Client: My target is a DUF4189 domain-containing protein from Pseudomonadota, possibly just one domain of it. Its sequence is: MRPLTHAIAALLLTIAATPAHAAKTCSDAAISARGEPARFLWLAKTKARANWRRKVRATPNLGTDFANWGNAETSEERCITAEGGTVCIFTGYPCKR

My starting design is an 89-residue minibinder: MSRAVNVFMDRMMDRVYSFLKENPDMSKDEQKRQASEMIARMTRDYIREVRRNGVIAVGGLPGETPEQVEEEAEVGERGAVALLPELID

Predicted structure:
Amino acid sequence: MRPLTHAIAALLLTIAATPAHAAKTCSDAAISARGEPARFLWLAKTKARANWRRKVRATPNLGTDFANWGNAETSEERCITAEGGTVCIFTGYPCKR
Amino acid sequence: MSRAVNVFMDRMMDRVYSFLKENPDMSKDEQKRQASEMIARMTRDYIREVRRNGVIAVGGLPGETPEQVEEEAEVGERGAVALLPELID
């Protein structure tokens, strides 16, 4: 009579062996982009992200694969409102999945 | 643009940003289509709330009318949709 202890261990190994998903490759340098001044905060935020995307696409060894601002690591957004409008800056380490 | 509409637009666009960030593997065309639908749906719901509860209930100021707020929300909707390619493409 053999206990079925190997079946339990195999099940645990199967659970523990769940592969890591969504590994990212990231630039070692952050990119910052300022948007054009805008009358509204929501528009200023959009312009900053759009400029960030263009800047990443134009950077040697990065390109379109790194330009999704949603994948950026350590991302920050700073916005300043003054008499000439609102300006936002989006900063982050470009990453690709 | 009235204060009420600006507050709404800020909230709506933050939801759009989150949607795009949460769906990085969705195709660009699908992102634009779904974000446009989200913008349209949220704008319609906002206009319904203005009609039901009035401008003050949605954070408006005295002197802002429901008609003004509704028209401005529709303009904001078109503007937000027009900006999606800059965010996605």
């Amino acid at each position: 009579m053999r206990p079925l202890t190997h079946a339990i261990a195999a099940l645990l190994l199967t659970i523990a062996a769940t592969p890591a998903h969504a590994a990212k490759t990231c630039s070692d340098a952050a990119i910052s982009a300022r948007g054009e001044p805008a009358r509204f905060l929501w528009l200023a935020k959009t312009k900053a992200r759009a400029n960030w995307r263009r800047k990443v696409r134009a950077t040697p060894n990065l390109g379109t694969d790194f330009a999704n601002w949603g994948n950026a690591e350590t991302s920050e957004e700073r916005c300043i409102t003054a008499e000439g409008g609102t300006v936002c800056i989006f900063t982050g380490y470009p990453c690709k999945r | 643009m009235s204060r009420a509409v600006n507050v709404f637009m800020d909230r709506m666009m933050d939801r759009v940003y989150s949607f795009l960030k949460e769906n990085p593997d969705m195709s660009k065309d699908e992102q634009k289509r779904q974000a446009s639908e989200m913008i349209a749906r949220m704008t319609r719901d906002y206009i319904r709330e203005v009609r039901r509860n009035g401008v003050i209930a949605v954070g408006g100021l005295p002197g802002e009318t429901p008609e003004q707020v509704e028209e401005e929300a529709e303009v904001g909707e078109r503007g937000a949709v027009a900006l999606l390619p800059e965010l996605i493409d």

What is the site like?

Consultant: It is largely helical. The target offers the hydrophobic F40, W42, L43 and W69, the polar T46 and N68, and the basic K45, R49, R53 and R97. The structures here are models, so read every effect on binding as a prediction rather than a measurement. Each design is compared with the parent, the best design so far.

Client: What happens with K21W/L87E? Binder K21 rests on target G70, while L87 lies against target T46 and R49 and makes backbone hydrogen bonds to R53 and W69.

Consultant: Predicted affinity decreases sharply, and the binder cannot be placed reliably. Losing the leucine's packing may be responsible, but so may the bulky tryptophan.

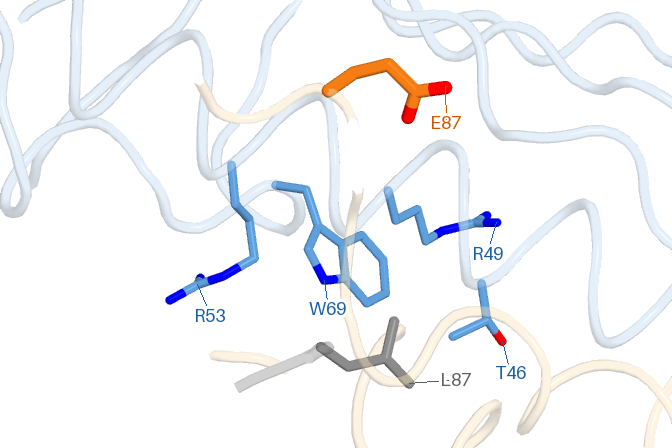
L87E overlaid on the parent's pose near target T46, R49, R53 and W69, with the old side chain gray, the new one orange and target residues blue. Here and below, any dashes link polar atoms that lie close in one sampled model; only those that persist from model to model count as bonds in the text.

Client: And D10L/L87N? Binder D10 touches target L41 and hydrogen-bonds to the backbone of W42.

Consultant: This pair is expected to hurt badly. No dependable pose emerges, perhaps because it removes both a hydrogen-bonding group and a hydrophobic contact.

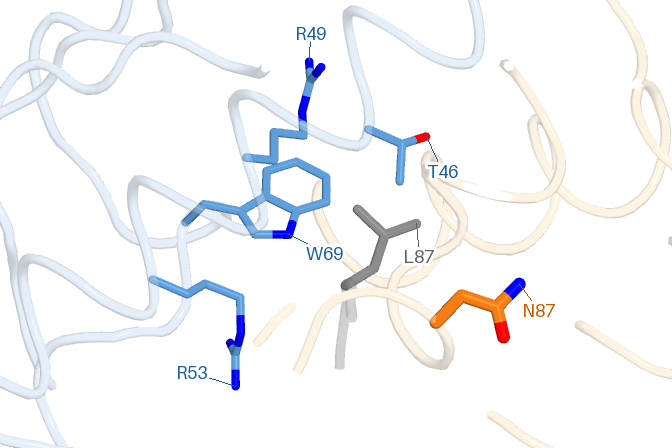
L87N overlaid on the parent's pose, with target T46, R49, R53 and W69.

Client: What about L87D/I88Q? Binder I88 uses its backbone to hydrogen-bond to target R53.

Consultant: There is a large decrease in predicted affinity, with no trustworthy pose. An acid might seem suited to the nearby target arginines, but any attraction apparently fails to make up for two lost hydrophobic side chains.

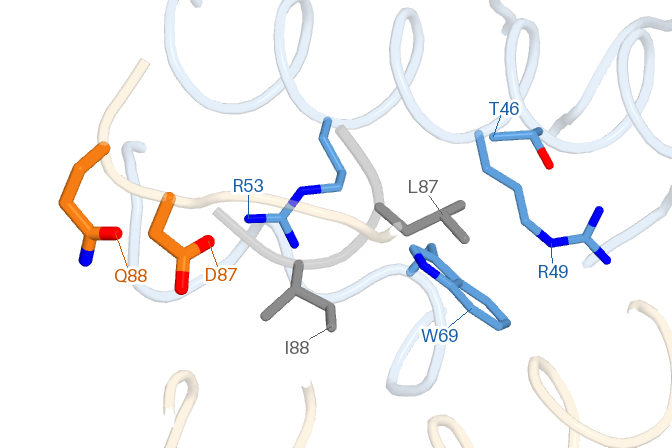
L87D/I88Q superimposed on the parent's pose, beside target T46, R49, R53 and W69.

Client: Binder A80, in helix 3, has no consistent target contact. What does A80Q do?

Consultant: It is expected to hurt greatly, leaving the binder's placement uncertain. The contacts don't explain this; possibly glutamine needs more room than the position allows.

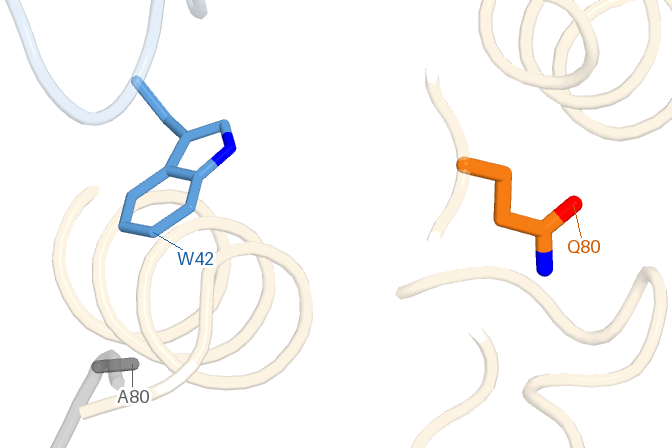
A80Q overlaid on the parent's pose, with target W42.

Client: How does N6W/L87S fare? Binder N6, in helix 1, sits against target F40.

Consultant: Predicted affinity decreases steeply, and no convincing complex forms in the model. Serine is probably too small and polar to replace leucine, though tryptophan could contribute.

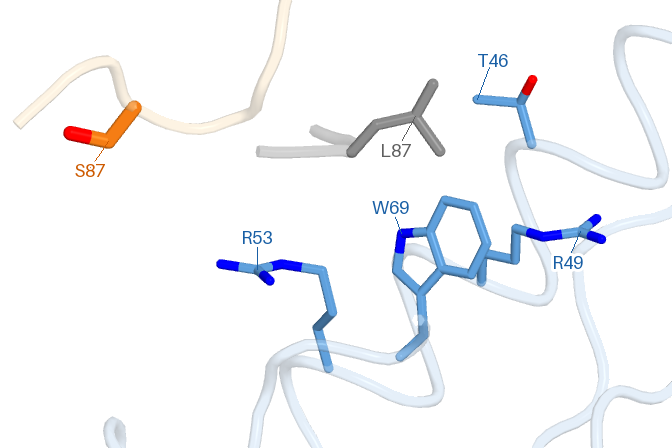
L87S on the parent's pose, among target T46, R49, R53 and W69.

Client: And N6V/L87Q, at the same positions?

Consultant: That is also expected to hurt severely, again without a reliable pose. Glutamine is nearer leucine's size, which suggests that hydrophobic character matters, although the valine's effect can't be separated out.

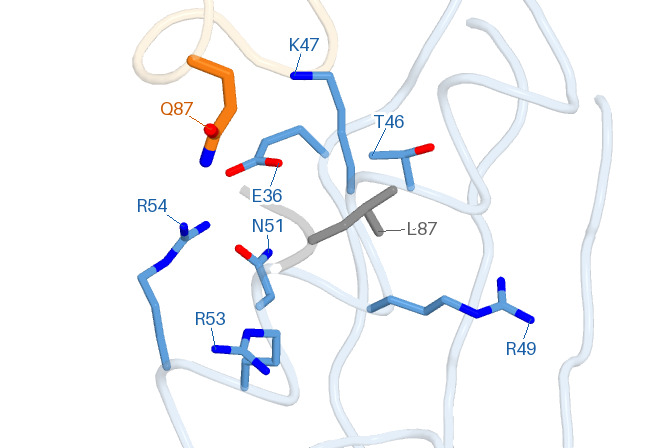
L87Q overlaid on the parent's pose, with target residues including T46, R49 and R53.

Client: What about D10G/L83R? Binder L83, in helix 3, nestles against target W42, L43 and T46.

Consultant: Predicted affinity is about unchanged, so the parent stays. G10 only grazes target W42. R83 still meets target L43 and T46, though near the like-charged K47. Arginine's long hydrocarbon stem may stand in for leucine.

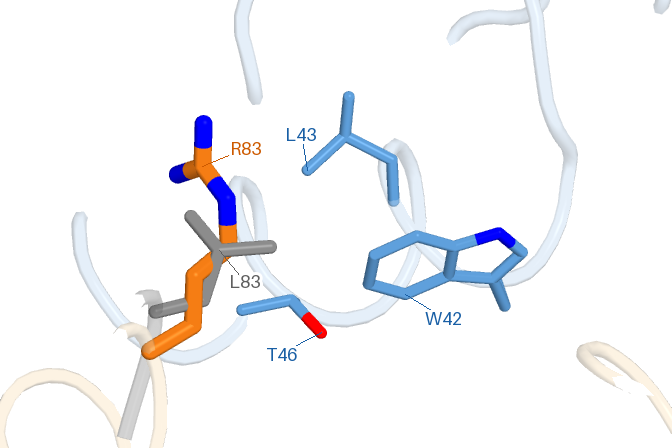
L83R with target W42, L43 and T46.

Client: K21D reverses the charge of the binder residue beside target G70. What follows?

Consultant: It is expected to make little difference and isn't kept. The pose shifts, and D21 touches and hydrogen-bonds to target N68 and forms a salt bridge with R97. Binder D14 switches its salt bridge from target K45 to R49, while binder Y17 loses its contacts with target K45 and the W42 backbone. The gains and losses plausibly cancel.

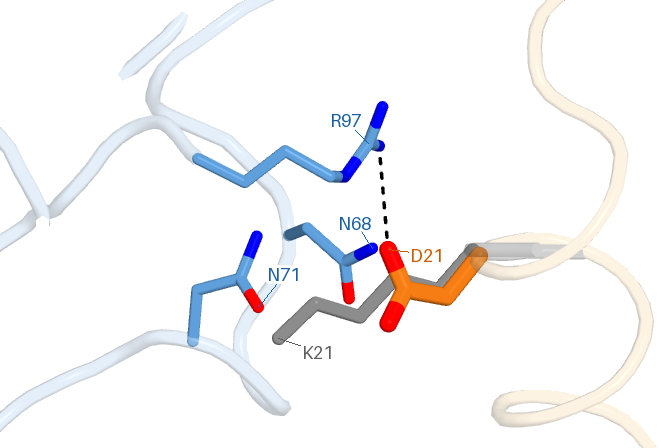
K21D with target N68, N71 and R97, the parent overlaid on the new pose.

Client: And R44E? Binder R44, in helix 2, makes no lasting contact with the target.

Consultant: Predicted affinity holds level, and the parent stands. E44 makes none either, so its charge is probably too remote to matter.

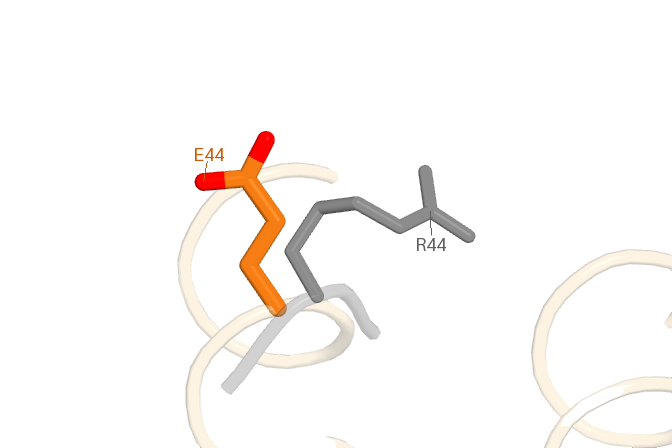
R44E, with no target residue close enough to draw.

Client: What does I88R do, given that backbone hydrogen bond from binder I88 to target R53?

Consultant: Predicted affinity decreases. R88 only brushes R53, and the hydrogen bond is gone. Repulsion between the arginines may be the cause, outweighing the relief of binder K28 no longer sitting near target R53.

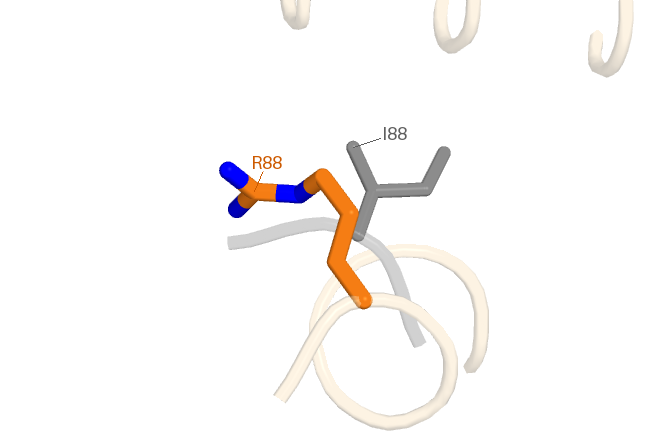
I88R, the parent overlaid on the new pose, with no target residue near enough to show.

Client: What about Y17F? Binder Y17, in helix 1, lies against target K45, R49 and W69, and hydrogen-bonds to T46 and the backbones of W42 and T46.

Consultant: This substitution is expected to help greatly, and the design becomes the parent. F17 keeps the packing against all three residues without the hydrogen bonds. A buried hydroxyl must give up its water, and these bonds may not have repaid that cost, leaving a plain ring the better fit.

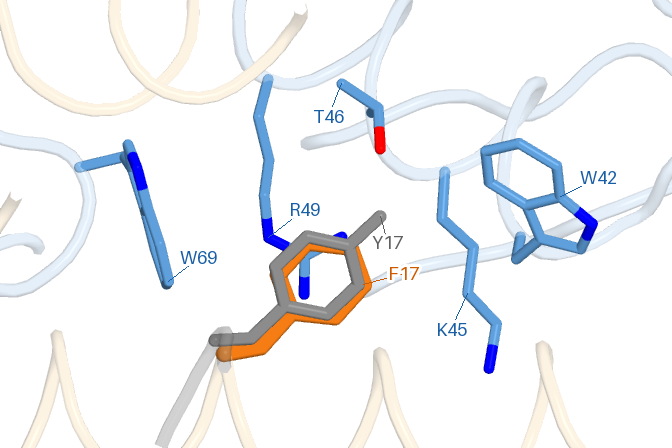
Y17F among target W42, K45, T46, R49 and W69.

Client: And E86L? In this parent, binder E86 in helix 3 makes a backbone hydrogen bond to target R53.

Consultant: Predicted affinity increases, so E86L is carried forward with Y17F. The backbone bond persists. Elsewhere, binder M1 gains contact with target W42, and binder D10 loses target L41. The local contacts don't explain the gain; leucine may steady the end of the helix.

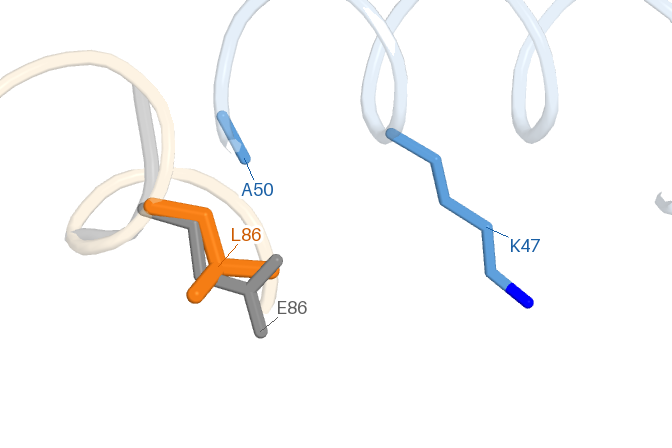
E86L with target K47 and A50.

Client: How about K21L/L87N? Binder K21 still touches target G70, and L87 still meets target T46 and R49, with a backbone bond to W69.

Consultant: Predicted affinity decreases heavily, and no credible pose remains. Even this parent seems to depend on L87, though K21L may share the blame.

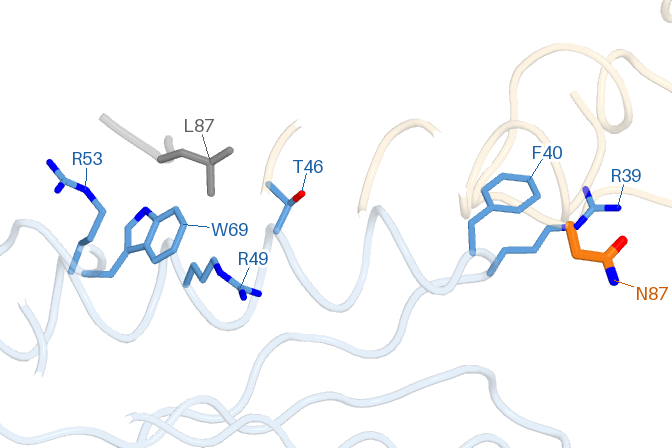
L87N overlaid on the parent's pose, with target residues including T46, R49, R53 and W69.

Client: Binder D25, in a loop, just skims target R97. What does D25E do?

Consultant: It is expected to be roughly neutral and isn't retained. The longer glutamate settles against R97, but such a peripheral contact may be worth little.

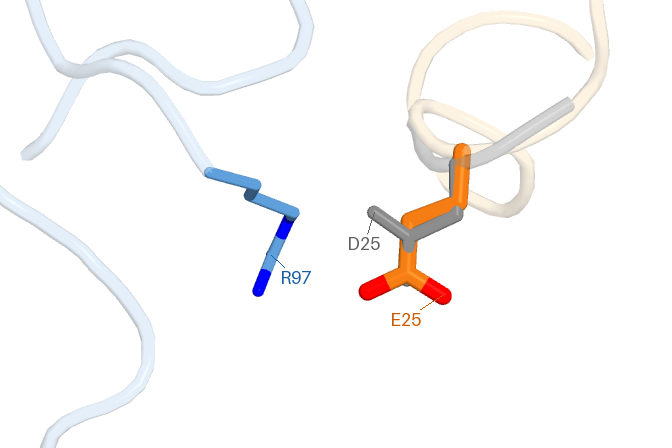
D25E beside target R97.

Client: And Q31H, where binder helix 2 has no stable target contact?

Consultant: Predicted affinity hardly moves, so the parent is unchanged. H31 only just reaches target N68, presumably too lightly to count.

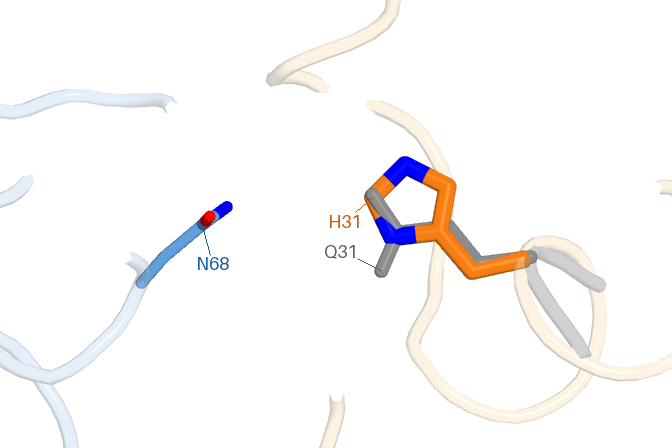
Q31H beside target N68.

Client: What happens with F17Q, replacing the binder ring that lies against target K45, R49 and W69?

Consultant: It is expected to hurt a great deal. Q17 hydrogen-bonds to target R49 and touches R49 and W69, but loses K45. Binder L20 leaves target W69, binder M1 leaves target W42, and binder D10 trades its bond to the W42 backbone for a salt bridge with target K45. As with tyrosine, polar bonds seem a poor exchange for a wholly nonpolar ring, which may also seat the rest of helix 1.

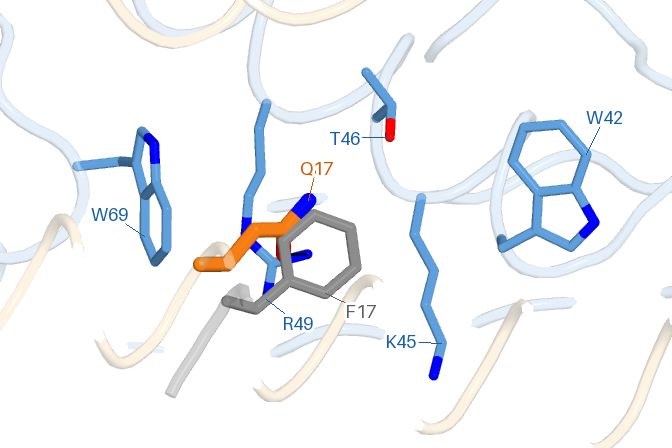
F17Q among target W42, K45, T46, R49 and W69.

Client: And D10N/P24A? Binder D10 hydrogen-bonds to the backbone of target W42, and binder P24, in a loop, leans on target R97.

Consultant: Together they are expected to help, and both enter the parent. N10 keeps the W42 bond, while A24 touches target G70 and makes a backbone hydrogen bond to N68. Replacing proline frees a backbone NH and may let the loop settle, and neutral asparagine may be cheaper to bury than aspartate. Neither can be credited alone.

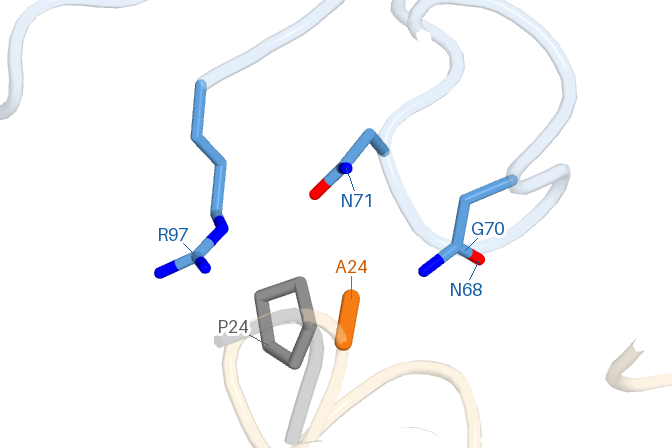
P24A with target N68, G70, N71 and R97.

Client: Which design comes out best overall?

Consultant: The one carrying D10N/Y17F/P24A/E86L, with a confidently modeled interface and predicted affinity far above the start: MSRAVNVFMNRMMDRVFSFLKENADMSKDEQKRQASEMIARMTRDYIREVRRNGVIAVGGLPGETPEQVEEEAEVGERGAVALLPLLID

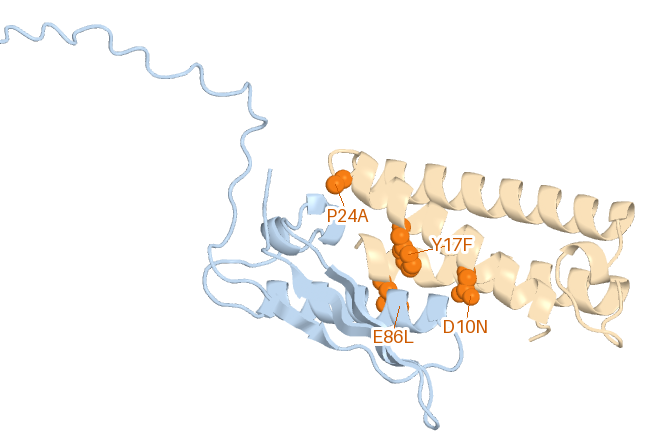
The whole complex, target pale blue and binder pale orange, with the D10N/Y17F/P24A/E86L side chains as orange spheres.

Client: So what does this target want from a binder?

Consultant: The predictions favor hydrophobic packing, even along the stems of the target's basic side chains. Binder position 17 does best with phenylalanine, against target K45, R49 and W69. Position 87 appears to need leucine against target T46 and R49: every polar or acidic replacement is expected to hurt greatly, though each comes with a second substitution.

Around these, binder M1, M9, M13 and L83 cover target W42, binder L20 meets target W69, and binder D14 pairs with target K45. The backbone of binder residues 86, 88 and 89 holds target R53, with leucine preferred over glutamate at 86. Binder N10 and A24 are favored as a pair, hydrogen-bonding to target W42 and N68 respectively.

The predictions argue against polar groups at binder positions 17 and 87, glutamine in place of the small A80, and arginine at 88. Adding acids at 21 or 44 brings no predicted gain, however basic the site looks.